The target is a DUF4258 domain-containing protein from Micrococcus, possibly a single domain of it.

Target sequence: MRLILTKHVRDRLRERGITADEVHEVLTPHRVLQSRPGDGPGKAVYLVELPSGRRIEVVTAPPIADAPPSGRVRVVTAWVYGDTA

Starting nanobody, numbered sequentially: QVQLQESGGGSVQAGGSLTLSCAASGYTSNILLMGWFRQAPGKENEGVAAIDIDFGWTTYADSVKGRFTISRDNAKDTVYLRMNSLKPEDTAIYYCASHDRSSDRANTYDYWGQGTQVTVSS

This is the structural model for those sequences.
């Protein structure tokens, strides 16, 4: 699987103190804590825990389970999870 | 700003086919995803199909896999939904929707068309 992070996404991560490398490290099928569909078949949301212990939700397009043969999955956006339990 | 206009809706007999079109205008270079949604009377809005504008991957709801095909015309900022083997349960208002490259939306698309009616009679 190859994650594609655009400049927009990198800027959003930077604003939240999150590195692209952290996202690449934790956004894997076996590291995902929870997943939910986005509205419609083109997006999904994944709860992951960064190496720092912070939890974030990451939106991908396509869903990781629907990755094309190239393995390319675009990160659409991410935010800090509002429940830090 | 993106404007979306659906066309191609109508009435067909069960087992028939229709092709819907969605023409995008405005800031179309900012579109990342386009998709089709449908809403039948008394039901929630359901995602049907989506296509990635850059890489061309497609995804489908399980209820339409093997029967519906989403595609795009690279030159015209237009996507199509070819619907084959139509069933009465496919009867709905079909909406085109788009998601912008700069959008932070996770759970919905950014722009929506006004919808086109598809009616499948038995």
């Amino acid at each position: 699987m190859r994650l594609i992070l655009t400049k927009h996404v990198r800027d959003r991560l930077r604003e939240r103190g999150i590195t692209a490398d952290e996202v690449h490290e934790v956004l894997t099928p076996h590291r995902v804590l929870q997943s939910r569909p986005g509205d419609g078949p083109g997006k999904a949301v994944y709860l992951v825990e960064l190496p720092s212990g912070r939890r974030i939700e990451v939106v991908t397009a396509p869903p990781i389970a629907d990755a094309p043969p190239s393995g390319r999955v675009r990160v659409v956006t991410a935010w800090v999870y509002g429940d830090t339990a | 700003q993106v404007q979306l206009q659906e066309s191609g809706g109508g009435s067909v007999q069960a087992g028939g086919s229709l092709t819907l079109s969605c023409a995008a205008s405005g800031y179309t270079s900012n579109i990342l995803l386009m998709g089709w949604f449908r809403q039948a009377p008394g039901k929630e809005n359901e995602g049907v199909a989506a296509i990635d504008i850059d890489f061309g991957w497609t995804t489908y709801a399980d209820s339409v896999k093997g029967r519906f095909t989403i595609s795009r015309d690279n030159a015209k900022d237009t996507v199509y939904l070819r619907m084959n083997s139509l069933k009465p349960e496919d009867t709905a208002i079909y909406y085109c929707a788009s998601h912008d490259r700069s959008s932070d939306r996770a759970n919905t698309y950014d722009y929506w068309g006004q919808g086109t009616q598809v009616t499948v009679s038995s």

All structures and binding outcomes here come from computational prediction, not measurement.

## Step 1: Leu33

The variant changes leucine 33 to asparagine in the binder's CDR1; predicted affinity falls relative to the starting design. Leucine lies against target Lys43 and Ala61, whereas the asparagine variant cannot be placed reliably. A polar amide probably suits this nonpolar contact poorly.

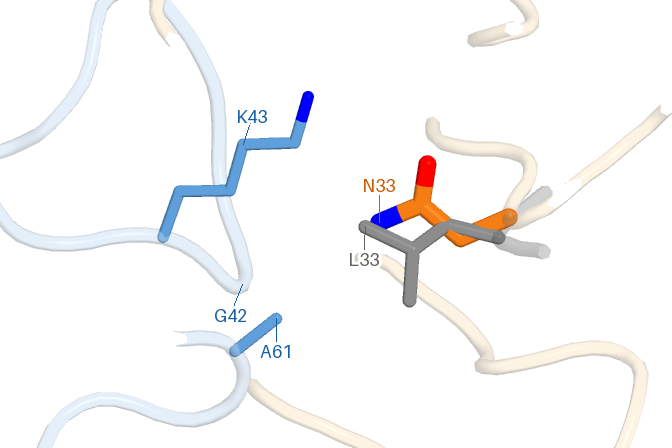
Leucine 33 to asparagine near target Gly42, Lys43 and Ala61, with the old side chain gray, the new one orange and target residues blue. In every panel, a dashed line is a polar contact in that particular model; the text goes by what most predictions agree on, which may be fewer bonds.

## Step 2: Ser103

Changing serine 103 to alanine in CDR3 leaves predicted binding about as it was. Serine only grazes target His8, Val76 and Thr77, and alanine makes no stable contact, so the hydroxyl seems dispensable in this design. The starting sequence remains the current lead.

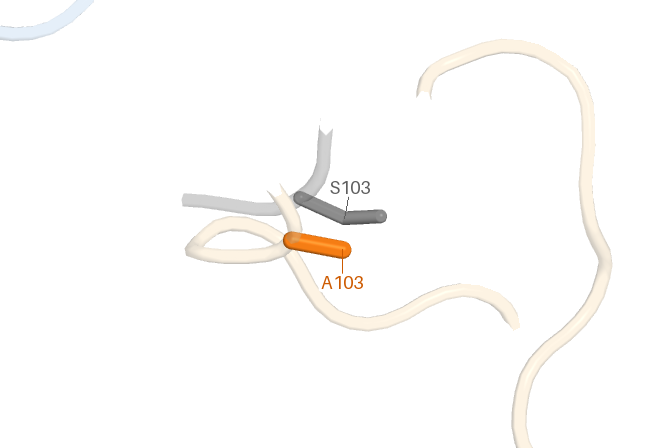
Serine 103 to alanine, with no target residue close enough to show.

## Step 3: Ala106

The binder is changed from alanine 106 to tryptophan in CDR3. A large gain in predicted binding follows. Alanine touches only target Trp79, while tryptophan also reaches Arg36, Val45 and Val59 and forms a backbone hydrogen bond with Asp39. The broad indole ring probably covers a largely hydrophobic patch that a methyl group leaves exposed. This variant becomes the current lead.

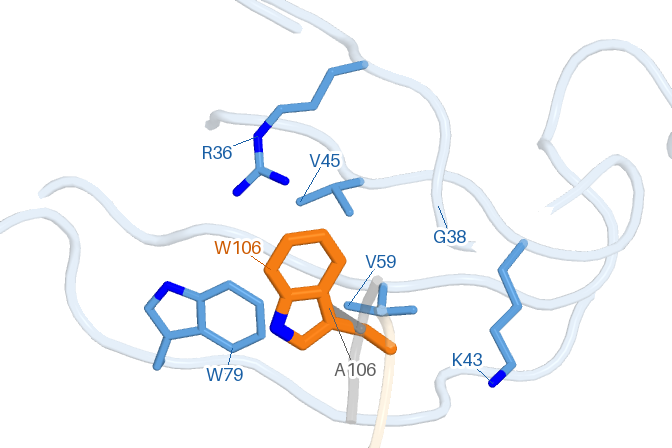
Alanine 106 to tryptophan among target Arg36, Val45, Val59 and Trp79.

## Step 4: Ser103

The variant changes serine 103 to alanine, now alongside binder Trp106; predicted affinity drops sharply relative to the current lead. Serine merely brushes target Arg12 and Val76, yet the variant has no dependable docked structure. The contacts do not explain this, but the contrast with step 2 suggests that tolerance depends on the surrounding loop.

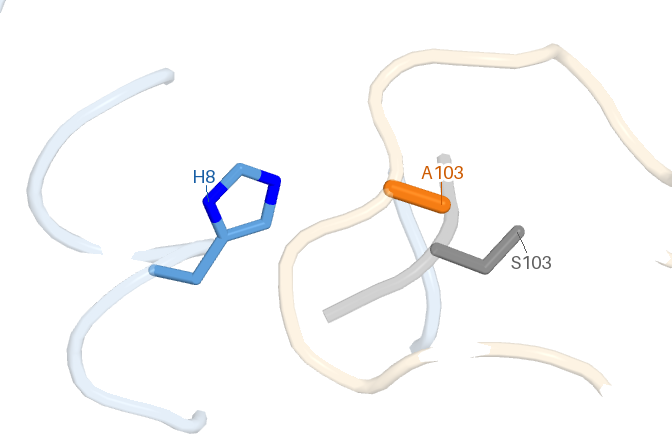
Serine 103 to alanine near target His8.

## Step 5: Phe55

Changing phenylalanine 55 to valine in CDR2 greatly reduces predicted binding. The ring rests against target Arg72 and Arg74, and with valine the binding mode is uncertain. Aromatic faces pair well with arginine, an interaction that a short aliphatic group probably cannot replace.

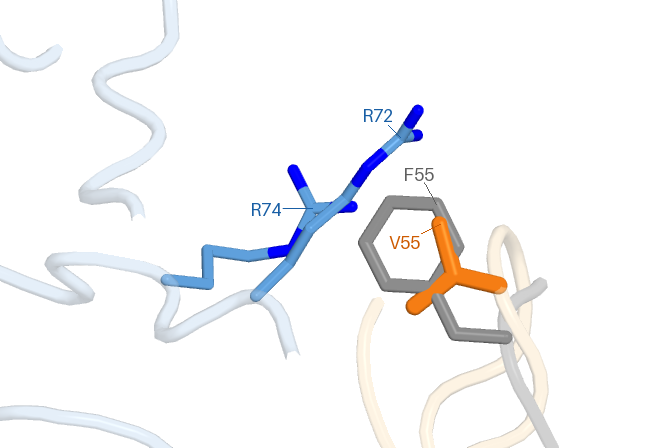
Phenylalanine 55 to valine beside target Arg72 and Arg74.

## Step 6: Arg105

CDR3 is changed from arginine 105 to leucine. Predicted binding is strongly impaired. Both residues hydrogen-bond to target Lys43 through their backbone, so the local contact does not explain the result. Elsewhere, binder Thr59 and Ser102 lose hydrogen bonds to target Gly42 and Arg12, suggesting an indirect effect on the fit.

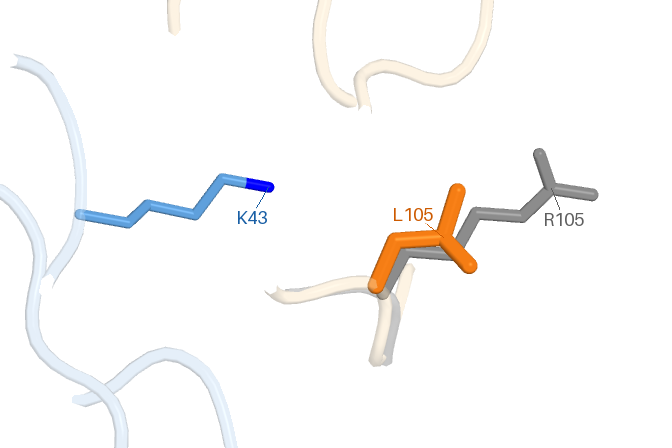
Arginine 105 to leucine beside target Lys43.

## Step 7: Phe55

The variant changes phenylalanine 55 to aspartate; predicted affinity is far below that of the current lead. Although aspartate could complement target Arg72 and Arg74 in charge, no reliable complex emerges. As with valine, losing the ring's flat surface is the likely cause.

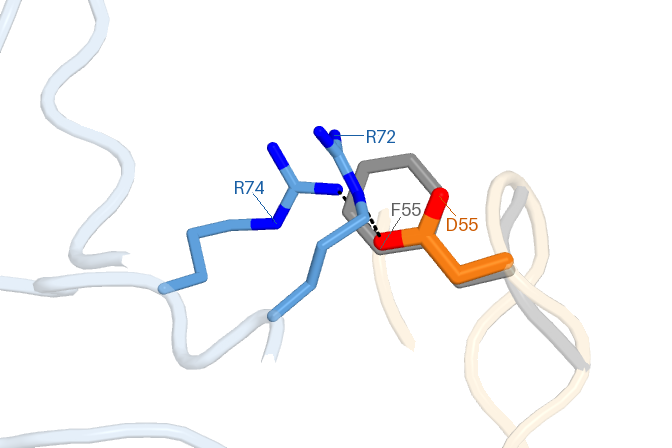
Phenylalanine 55 to aspartate beside target Arg72 and Arg74.

## Step 8: Leu32 and Asp54

Changing leucine 32 to isoleucine in CDR1 and aspartate 54 to threonine in CDR2 substantially weakens predicted binding. Both original residues engage target Arg74, leucine by packing and aspartate through a salt bridge. The variant's placement is unresolved, and either the altered branching or the lost charge could be responsible.

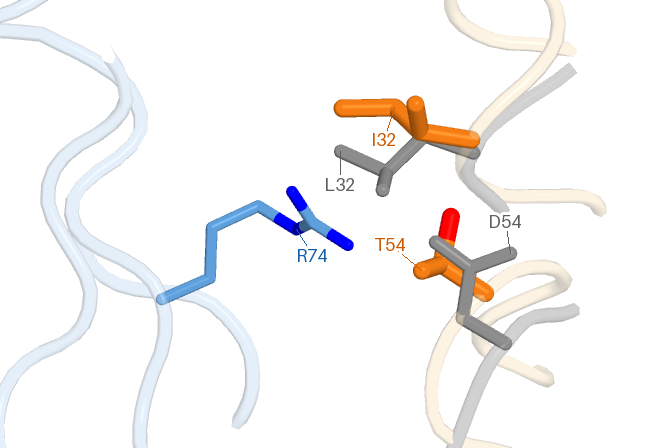
Leucine 32 to isoleucine and aspartate 54 to threonine around target Arg74.

## Step 9: Arg101 and Asn107

CDR3 receives two changes, arginine 101 to tryptophan and asparagine 107 to lysine. A large loss of predicted binding follows. Tryptophan removes a positive charge near target Arg74 and meets His8, while lysine packs and forms a backbone hydrogen bond with target Asp39, which asparagine only skims. However, binder Trp106 and Thr108 lose their backbone bonds to Asp39. That may outweigh the gains, though neither change can be singled out.

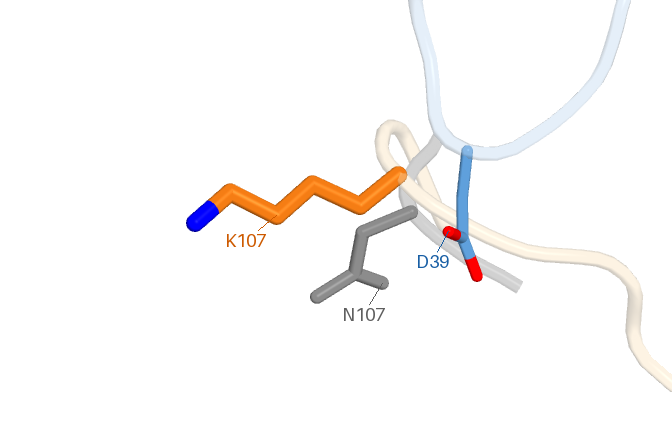
Asparagine 107 to lysine beside target Asp39.

## Step 10: Asp52 and Asp104

The variant changes aspartate 52 to glycine in CDR2 and aspartate 104 to glutamate in CDR3; predicted affinity falls steeply relative to the current lead. Binder Asp52 forms a salt bridge with target Arg74, while Asp104 pairs with target Arg12 and Arg16 and hydrogen-bonds to Thr77. The variant docks inconclusively. One change deletes a charge and the other extends its reach, so either could disturb these pairings.

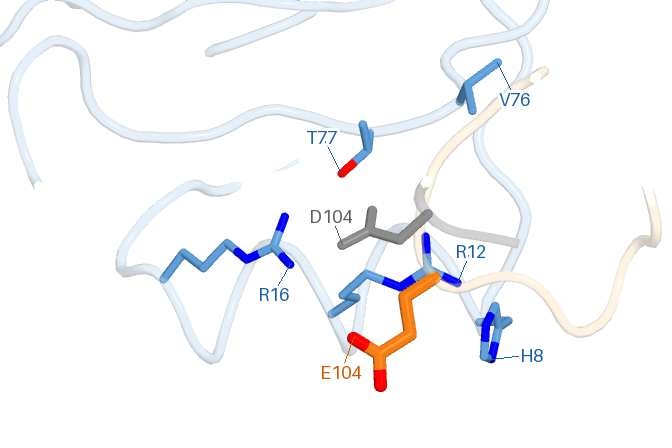
Aspartate 104 to glutamate, laid onto the earlier design's pose, near target His8, Arg12, Arg16 and Thr77.

## Step 11: Phe55 and Thr59

Changing phenylalanine 55 to glutamine and threonine 59 to histidine, both in CDR2, greatly lowers predicted binding. Threonine hydrogen-bonds to the target backbone at Pro41 and Gly42 and touches Asp66, but the variant has no trustworthy pose. Losing the ring beside target Arg72 and Arg74 could suffice, so histidine's own effect is unknown.

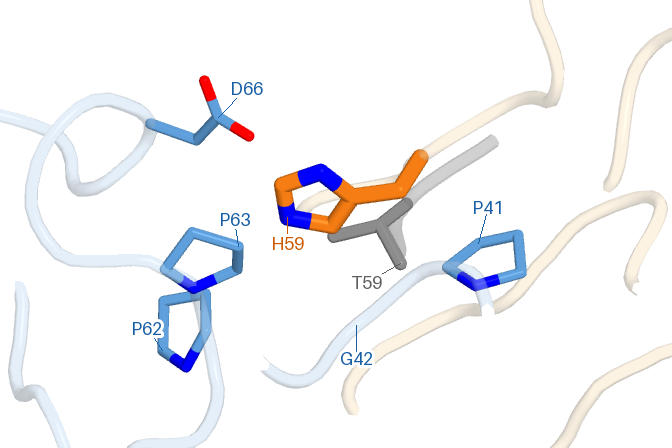
Threonine 59 to histidine near target Pro41, Gly42, Pro62, Pro63 and Asp66.

## Step 12: Asp52

The binder is changed from aspartate 52 to tryptophan. Predicted binding deteriorates sharply, and no clear binding mode remains. Like glycine in step 10, tryptophan cannot form the salt bridge to target Arg74, suggesting that the carboxylate matters here.

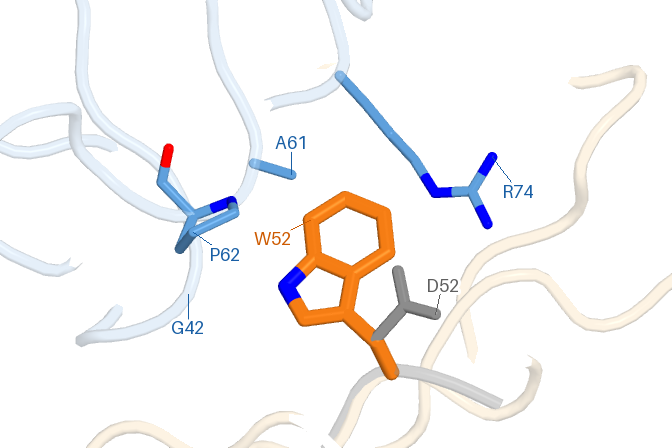
Aspartate 52 to tryptophan, laid onto the earlier design's pose, near target Gly42, Ala61, Pro62 and Arg74.

## Step 13: Ser103

The variant changes serine 103 to arginine; predicted affinity is much lower than for the current lead, and the docking is uncertain. Serine's marginal contacts with target Arg12 and Val76 offer little explanation. Since alanine is also costly in this background, serine may help shape CDR3.

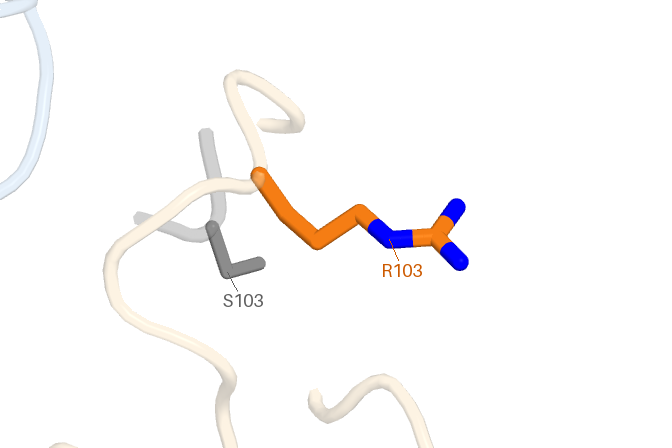
Serine 103 to arginine, with no target residue within drawing range.

## Step 14: Asn107

Changing asparagine 107 to glycine severely reduces predicted binding. Asparagine makes only slight contact with target Asp39, yet the variant cannot be positioned with confidence. Together with step 9, this suggests that asparagine supports the loop around binder Trp106.

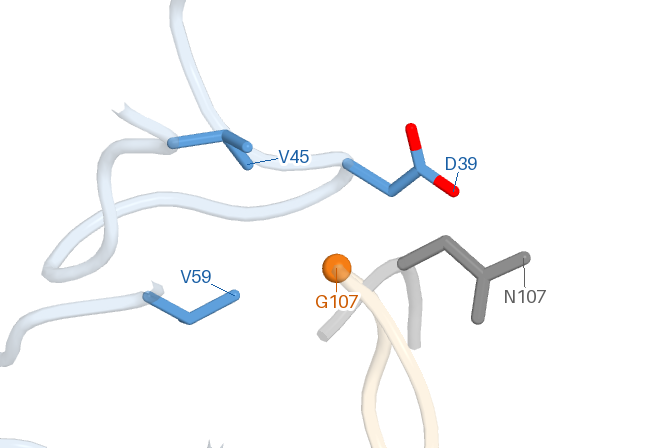
Asparagine 107 to glycine near target Asp39, Val45 and Val59.

## Step 15: Tyr109

CDR3 is changed from tyrosine 109 to histidine. What follows is stronger predicted binding. Tyrosine simply lies against target Asp39, whereas histidine hydrogen-bonds to it through both side chain and backbone, and binder Phe37 regains a contact with target Gly40. The smaller polar ring appears to suit this acidic loop residue. The variant becomes the current lead, retaining Trp106.

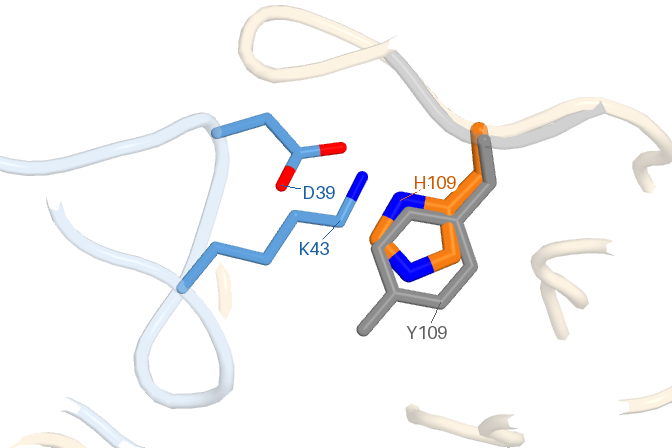
Tyrosine 109 to histidine near target Asp39 and Lys43.

## Step 16: Leu33 and Asp100

The variant changes leucine 33 to phenylalanine in CDR1 and aspartate 100 to proline in CDR3; predicted affinity rises relative to the current lead. Phenylalanine keeps the contacts with target Lys43 and Ala61 and adds Val76. Neither residue at binder position 100 steadily touches the target, although proline may stiffen the loop. The pose also shifts, bringing binder Phe37 and Ala50 against target Pro41 and binder Phe55 against target Ile4. Both changes are kept, and their contributions cannot be separated.

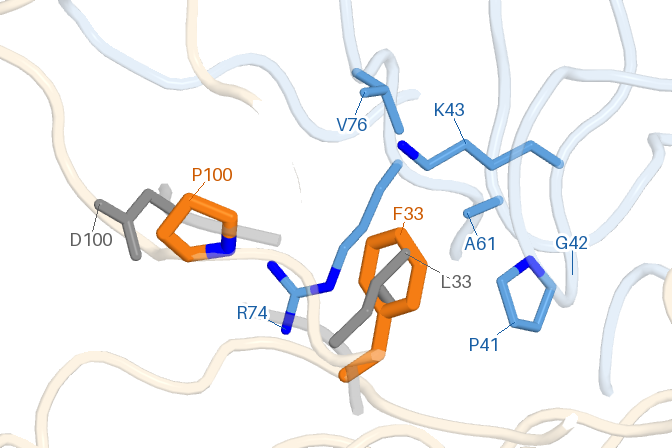
Leucine 33 to phenylalanine and aspartate 100 to proline, with target Pro41, Lys43, Ala61, Arg74 and Val76.

## What the predictions favor

The best design carries Phe33, Pro100, Trp106 and His109. It is predicted to bind far better than the starting nanobody, with a moderately confident interface.

Final sequence: QVQLQESGGGSVQAGGSLTLSCAASGYTSNILFMGWFRQAPGKENEGVAAIDIDFGWTTYADSVKGRFTISRDNAKDTVYLRMNSLKPEDTAIYYCASHPRSSDRWNTHDYWGQGTQVTVSS

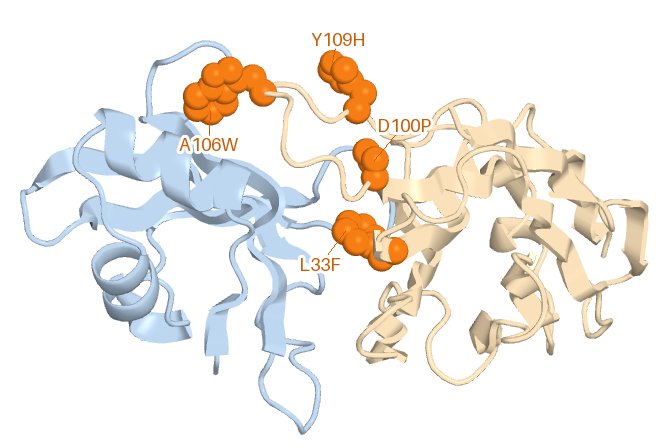
The final complex, with the target pale blue, the binder pale orange and side chains that differ from the start as orange spheres.

The predictions favor acidic residues at binder positions 52 and 54, with leucine at 32, around target Arg74, although only position 52 is tested alone. Position 55 appears to need an aromatic ring against target Arg72 and Arg74, and position 33 a sizeable hydrophobic side chain against target Lys43, Ala61 and Val76.

In CDR3, tryptophan at 106 brings the largest predicted gain, and histidine at 109 adds to it. Their exact partners are less certain: after the pose shifts, Trp106 lies against target Arg12, and the His109 bonds to target Asp39 are no longer evident.

The predictions argue against a small polar residue at binder position 33, removing the ring at 55 or the charge at 52, and replacing Ser103, Arg105 or Asn107 once Trp106 is present, even though their side chains make little contact with the target.